# Side-chain swaps in a minibinder against an archaeal thiamine-binding protein domain

The target is a thiamine-binding protein domain-containing protein from Archaea.

Target sequence: MVSIAEFSIHPIGTGTSVSRYVKRALQAISKIEGLEYQVTPMATILEAQDVRTILRAVEASHEAVRSMGAKRISSTLRIDERLDKPRTMKDKTESVKD

Starting binder sequence: GVVFEIEADEKSVKVKLTITDDDGNTEIINLNFYLNDNGELRVDLEDSEGNVYTLDEEELVNWFGHPVMKEIASKLWKEAAKLLQ

In silico complex, binder last:
């Protein structure tokens, strides 16, 4: 089963070129086995057999941008997969507060 | 589909989740991670009706039904802990 996502990330308040941070994030993404990615003007398209691989790419991107000294980071991830439901047994009632 | 909009700085991690079902109905959930007065990490979850719940990690994870959403919730908590603590 193939998972597809749109992802973008950038630092906030750096005042200058954001592209360096994005390039570093893409370098980190490029090392992830099982991940296909395509850069577009609007976002980076991520594709993998398992959505968890996409999540690893997002984590790697945040770490890459943070490691370059960005103190404020903004990112957006749109996942095309159905994640709102189905319910599990623990979801039949409202969130449990033990 | 689910959209996550994340803004993180030294004092908080804010996440806006926009959840759209197959019928096009949209639910918005806002998360605000912060350290309380005791230095403990907490998240304020605001649902689309404006109700606010102050949660710990387990409660946040259990808010979501889908296994991937539970994993994302746990990852968000851990990242907020790294940044804020």
């Amino acid at each position: 089963m193939v998972s597809i996502a749109e992802f973008s990330i950038h630092p906030i308040g750096t005042g200058t070129s954001v592209s360096r941070y994005v390039k570093r994030a893409l370098q980190a993404i490029s090392k992830i086995e099982g991940l296909e990615y395509q850069v577009t003007p609007m976002a980076t398209i991520l594709e993998a057999q398992d959505v968890r691989t996409i999540l690893r790419a997002v984590e790697a991107s945040h770490e890459a941008v943070r490691s370059m000294g960005a103190k404020r980071i903004s990112s957006t991830l749109r996942i095309d997969e159905r994640l709102d439901k189905p319910r599990t047994m623990k979801d039949k009632t409202e969130s449990v507060k033990d | 589909g689910v959209v996550f909009e994340i803004e993180a700085d030294e004092k908080s991690v804010k996440v806006k989740l926009t959840i759209t079902d197959d019928d096009g109905n949209t639910e918005i959930i806002n998360l605000n991670f912060y350290l309380n007065d005791n230095g403990e990490l907490r998240v304020d979850l605001e649902d689309s009706e404006g109700n606010v719940y102050t949660l710990d990690e387990e409660e946040l994870v259990n808010w979501f039904g889908h296994p991937v959403m539970k994993e994302i919730a746990s990852k968000l908590w851990k990242e907020a802990a790294k940044l804020l603590q």

All structures here are predictions, and every effect on binding is judged from their computed interface scores rather than measured.

## 1. A8L, E10F and H66Y

With A8L, E10F and H66Y together, the variant is far inferior by the score to the starting design, which remains the baseline. Originally, A8 in the binder's first strand forms a backbone hydrogen bond with target I73, while loop residues E10 and H66 graze target K71 and rest against target L83, respectively. The variant cannot be placed reliably on the target. Added bulk may disrupt the fit, but no single swap can be blamed.

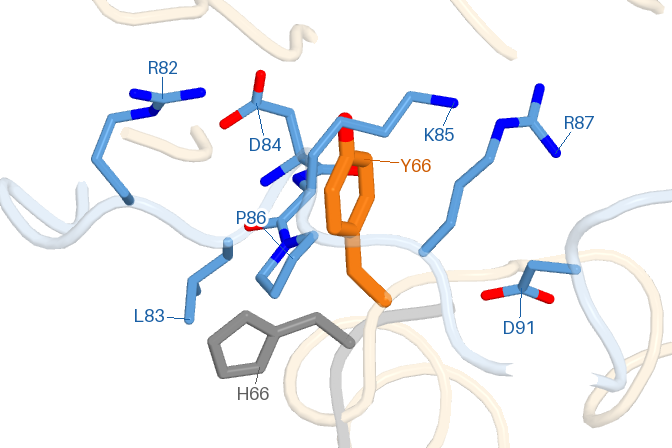
H66Y with the variant overlaid on the earlier pose, showing the old side chain in gray, the new one in orange, and target residues including R82, L83 and D84 in blue. The close-ups each come from a single predicted structure, whose polar contacts are dashed; the text goes by what most predictions agree on, which may be fewer bonds.

## 2. E79M

E79M is far superior by the score and becomes the baseline. In the binder's second helix, E79 forms a salt bridge with target R66 but also lies near the negative charge of target E59. Methionine gives up the bridge and packs against E59, so the gain plausibly comes from replacing repulsion with a neutral, flexible side chain. Elsewhere, binder I72 now meets target V51, and binder L83 gains a backbone hydrogen bond to target R66.

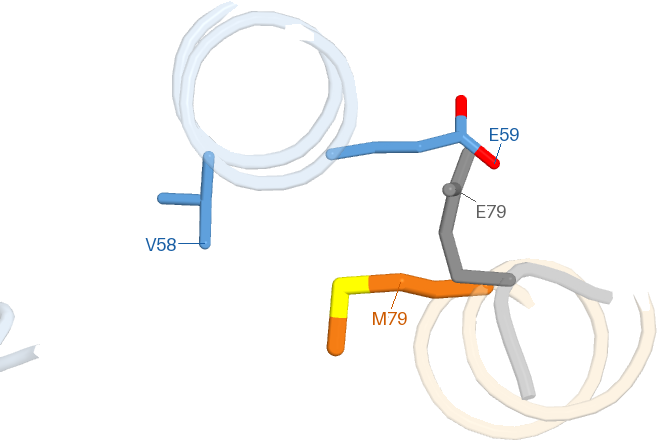
E79M beside target V58 and E59, with the old binder overlaid on the new pose.

## 3. F4I

By the score, F4I is superior, and it is carried forward. F4, in the first strand, touches target L55, L77 and I79. Isoleucine keeps the backbone hydrogen bond and packing with L77 but loses the other contacts, and binder I72 leaves target V51. The contacts alone therefore do not explain the gain. One possibility is that a compact, beta-branched side chain suits the paired strand better.

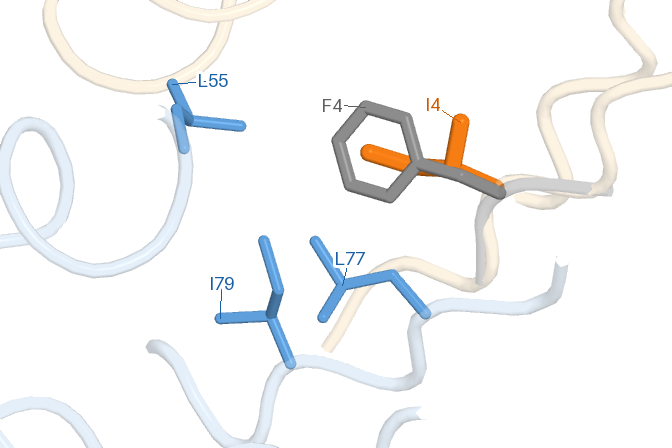
F4I with target L55, L77 and I79.

## 4. E10D

E10D leaves the score about level, so the baseline keeps E10. Both side chains only brush target K71 from a binder loop. Shortening the residue while keeping its charge seems to matter little at such a marginal contact.

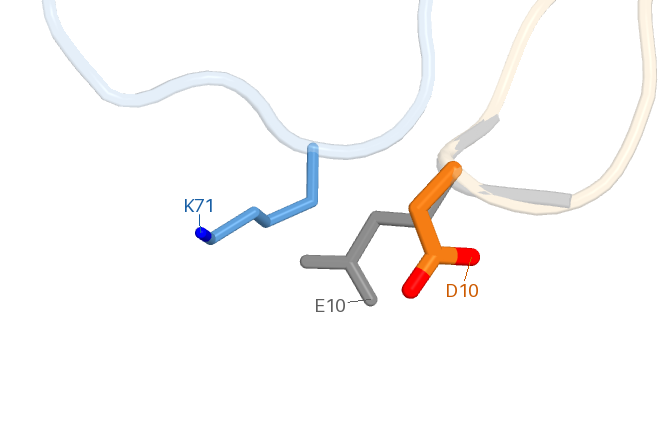
E10D near target K71.

## 5. I4K

The I4K variant is far inferior by the score and is dropped. Whereas I4 bonds to the backbone of target L77 and packs against that residue, the lysine variant has no dependable predicted placement. A likely reason is the cost of putting a charge among hydrophobic side chains, where it would lose contact with water.

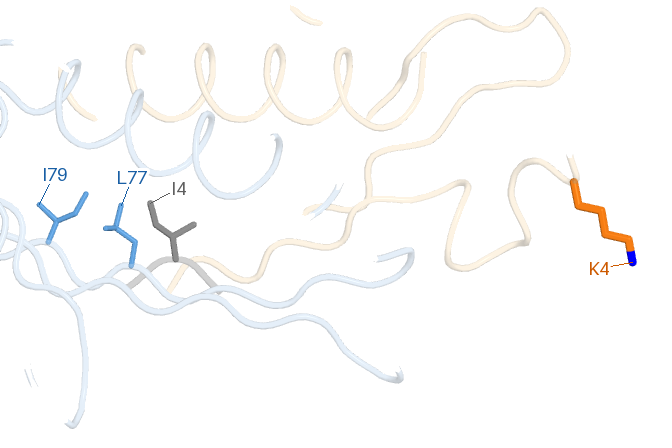
I4K near target L77 and I79, with the variant overlaid on the earlier pose.

## 6. E5T, I6R and F64W

Combining E5T, I6R and F64W gives a variant far inferior by the score, and the baseline stands. Before the swaps, first-strand I6 lies against target H62 and shares a backbone hydrogen bond with target S75. Its neighbor E5 only skims target S75 and T76, as loop residue F64 does target R87. The new complex is too uncertain to interpret. Arginine is a reasonable suspect because it puts a charge at the most engaged of these positions, but its effect is not isolated.

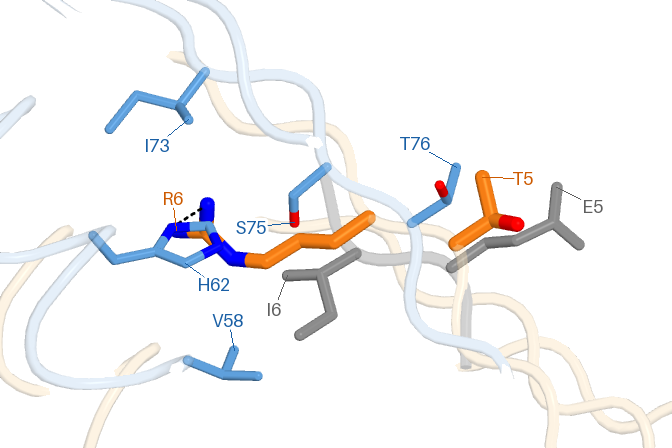
I6R and E5T with target V58, H62, I73, S75 and T76.

## 7. G65A

G65A scores about the same as the baseline and is not kept. The loop glycine lightly touches target R87, while alanine makes no lasting contact. The added methyl group apparently finds nothing useful to pack against.

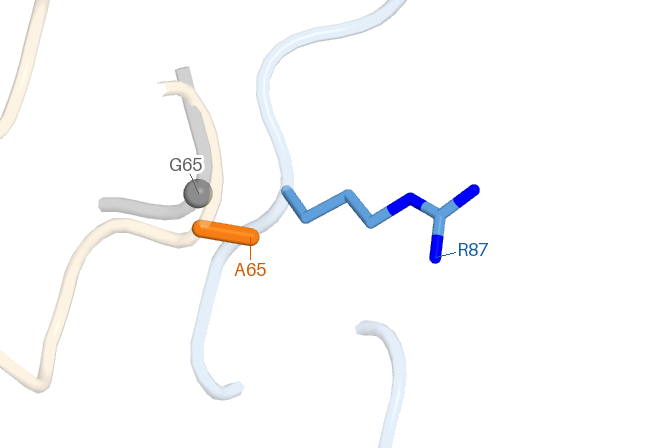
G65A near target R87.

## 8. V2L, E71A and L83E

The variant carrying V2L, E71A and L83E is superior by the score, and all three swaps enter the baseline. In the first strand, L2 retains valine's backbone hydrogen bond and packing with target I79, and its longer side chain also reaches target L83. In the second helix, A71 rests against target R52, as E71 does before the swap.

The binder's own position 83 still packs against target R66, but glutamate makes a salt bridge in place of leucine's backbone hydrogen bond. Binder E7 loses contact with target I12. Wider hydrophobic coverage and the new charge pair could both help, though the credit cannot be divided among the swaps.

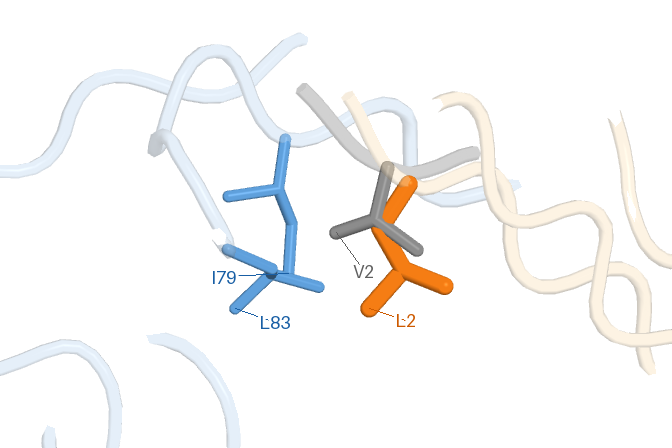
V2L with target I79 and L83.

## 9. Y53F

The score is essentially unchanged by Y53F, so Y53 stays. Neither ring, in the binder's fifth strand, makes sustained contact with the target, which is probably why removing the hydroxyl has little effect.

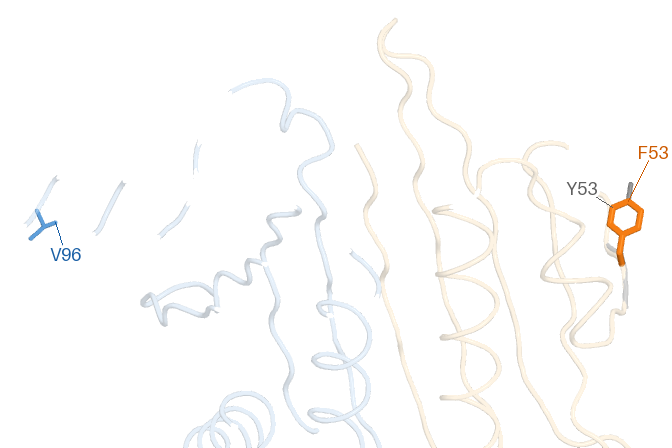
Y53F shown with target V96.

## 10. I6Y

I6Y proves inferior by the score and is set aside. Tyrosine preserves both the packing against target H62 and the backbone hydrogen bond with target S75, but binder M79 loses its contact with target V58. The larger ring may crowd the region where the binder's strand and helix meet the target, disturbing another residue's contacts while keeping its own.

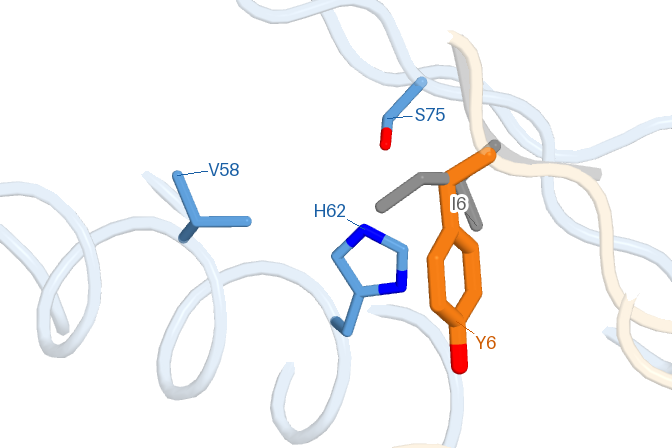
I6Y with target V58, H62 and S75.

## 11. W63Y

With W63Y, the variant roughly ties the baseline, which is retained. W63, in the binder's first helix, grazes target T88, whereas tyrosine has no consistent partner. Binder L2 also loses its packing against target L83, suggesting that this contact is not decisive by itself.

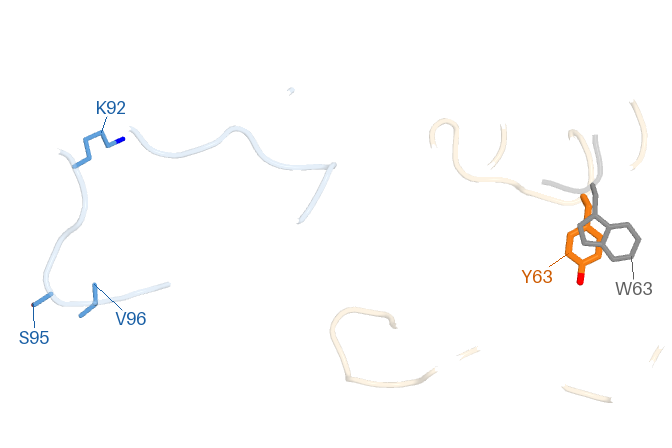
W63Y shown with target K92, S95 and V96.

## 12. E27D

E27D makes no appreciable difference to the score and is not carried forward. Shortening this third-strand side chain removes a faint contact with target T88. Binder E7 and D22 gain packing against target I12 and R82, respectively, without an evident net benefit.

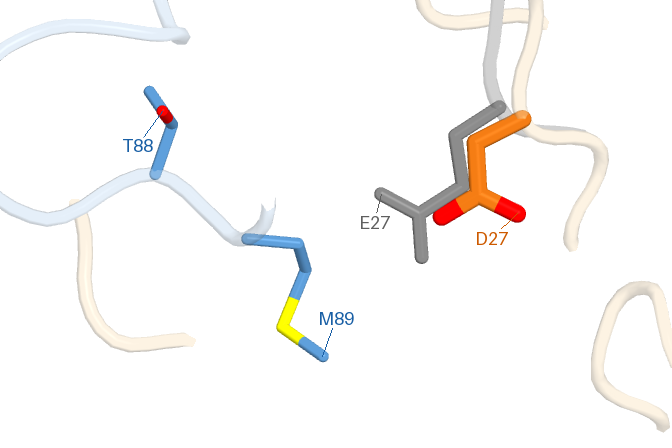
E27D near target T88 and M89.

## 13. I4Y

Far inferior by the score, the I4Y variant leaves the baseline in place. Tyrosine keeps the backbone hydrogen bond and packing with target L77 and even adds contact with target I79, so lost contacts do not explain the result. Since phenylalanine also trails isoleucine here, a ring may fit less well, and a hydroxyl in hydrophobic surroundings could add a further penalty.

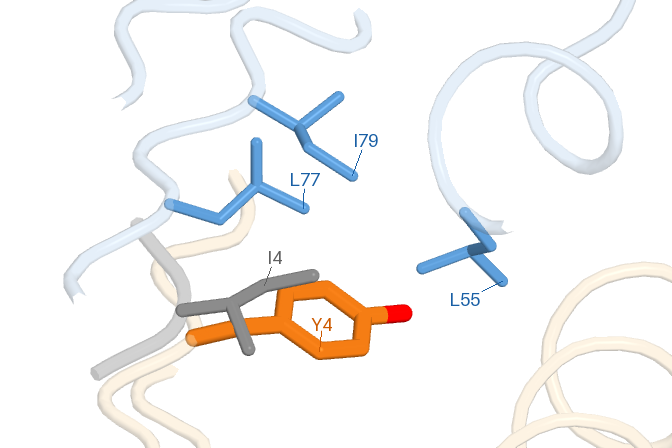
I4Y with target L55, L77 and I79.

## 14. I4F, E7Y and I72P

Together, I4F, E7Y and I72P are far inferior by the score, and none is kept. F4 maintains the contacts with target L77, and P72 still touches target L55. Position 7, in the first strand, trades light contact with target I73 and S74 for packing against target I12.

Binder E10, I19 and E83 gain contacts with target K71, L83 and H62, respectively, while binder L2 and D9 lose their packing against target I79 and R72. Proline lacks the amide hydrogen needed for helical hydrogen bonding and may distort the second helix, but the other swaps could also contribute.

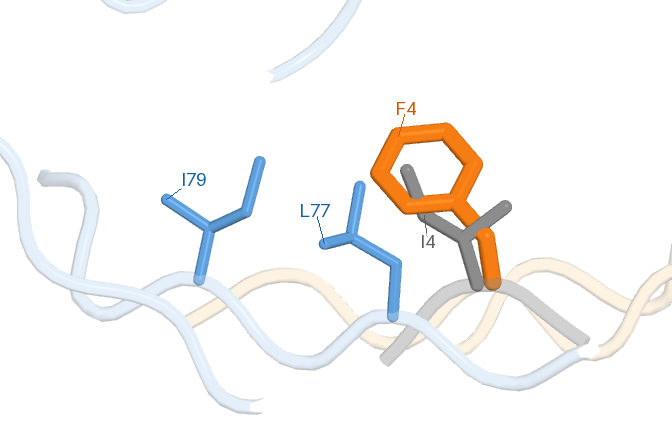
I4F beside target L77 and I79, with the old binder overlaid on the new pose.

## 15. E7D

E7D is on a par with the baseline by the score, and E7 remains. Glutamate only skims target I73 and S74, while aspartate forms a salt bridge with target R72. Such a bridge may bring little net gain when both charges can otherwise interact with water.

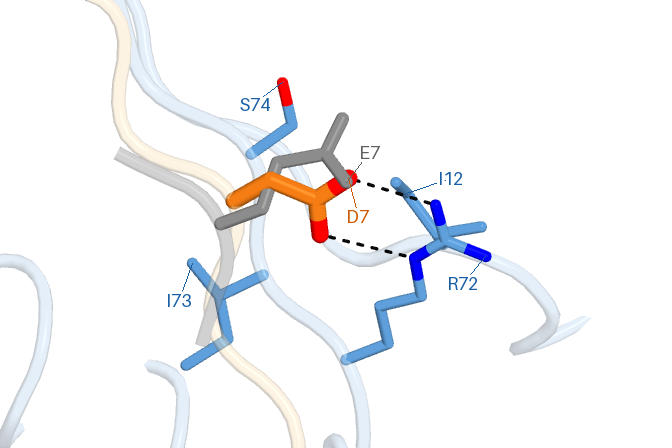
E7D with target I12, R72, I73 and S74.

## 16. D22G

After D22G the score holds roughly steady, and the baseline is unchanged. Glycine removes this loop's salt bridge with target R82, while binder V68 gains contact with target E81. Either the bridge contributes little or the new packing offsets its loss.

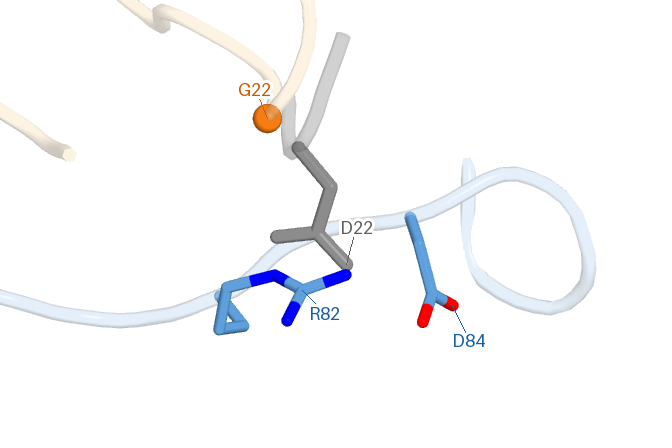
D22G near target R82 and D84.

## 17. I6L, Y53L and F64N

The combination of I6L, Y53L and F64N is inferior by the score and is not adopted. L6 keeps isoleucine's contacts with target H62 and S75, position 53 still has no regular partner, and N64 loses phenylalanine's slight contact with target T88.

The binder also shifts on the target. Its H66, A71 and M79 lose packing against target L83, R52 and H62, respectively, while its E83 gains a hydrogen bond to H62. Altered branching at position 6 or changed packing within the binder could cause the shift, and this variant cannot distinguish them.

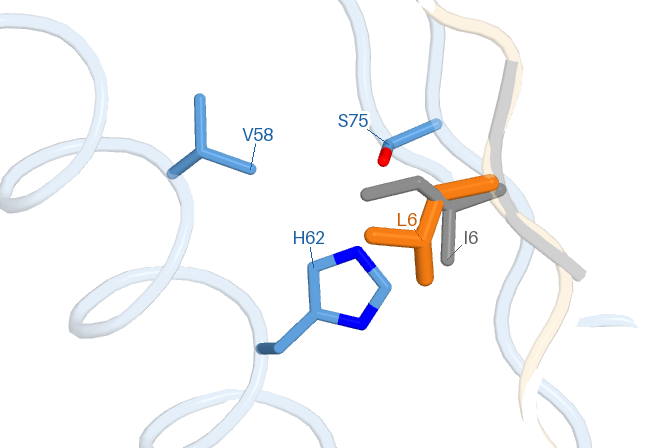
I6L with target V58, H62 and S75.

## The best design and what this target wants

The best design is variant 8, which carries V2L, F4I, E71A, E79M and L83E. It is far superior to the start by the score, and its interface is predicted with confidence.

Final binder sequence: GLVIEIEADEKSVKVKLTITDDDGNTEIINLNFYLNDNGELRVDLEDSEGNVYTLDEEELVNWFGHPVMKAIASKLWKMAAKELQ

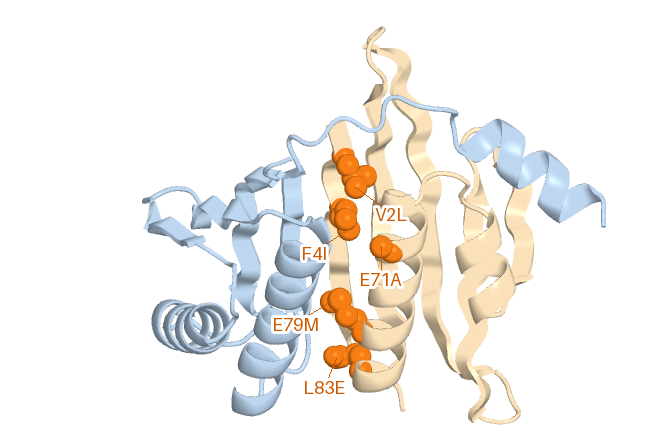
The whole final complex, with the target in pale blue, the binder in pale orange, and side chains that differ from the start as orange spheres.

The predictions favor a binder strand that pairs with the target's strand, with backbone hydrogen bonds from binder positions 2, 4, 6 and 8 to target I79, L77, S75 and I73. Aliphatic side chains suit this row: the best design has leucine at 2, isoleucine at 4 and 6, and alanine at 8. The evidence is clearest at position 4, where isoleucine outperforms phenylalanine and is far ahead of tyrosine and lysine. At position 6 it also outperforms tyrosine.

They also favor a binder helix laid against the target's helix. Binder V68, A71 and I72 cover target V51, R52 and L55, while binder H66, V68 and M69 gather around target L83. At binder position 79, neutral methionine is strongly preferred to glutamate and packs against target V58, E59 and H62. Complementary charges flank it: binder K75 pairs with target E59, binder K82 with target E59 and E63, and binder E83 with target R66, although none of these bridges is tested alone.

For predicted binding, avoid a charge or a ring at binder position 4, tyrosine at 6, and an acidic residue at 79 facing target E59. Arginine at 6, extra bulk at 8 and proline at 72 also warrant caution, though they appear only in combinations. The single swaps tried at binder positions 7, 10, 22, 27, 53, 63 and 65 change little, so the predictions point to the paired strand and the second helix as the places where side-chain choice matters most.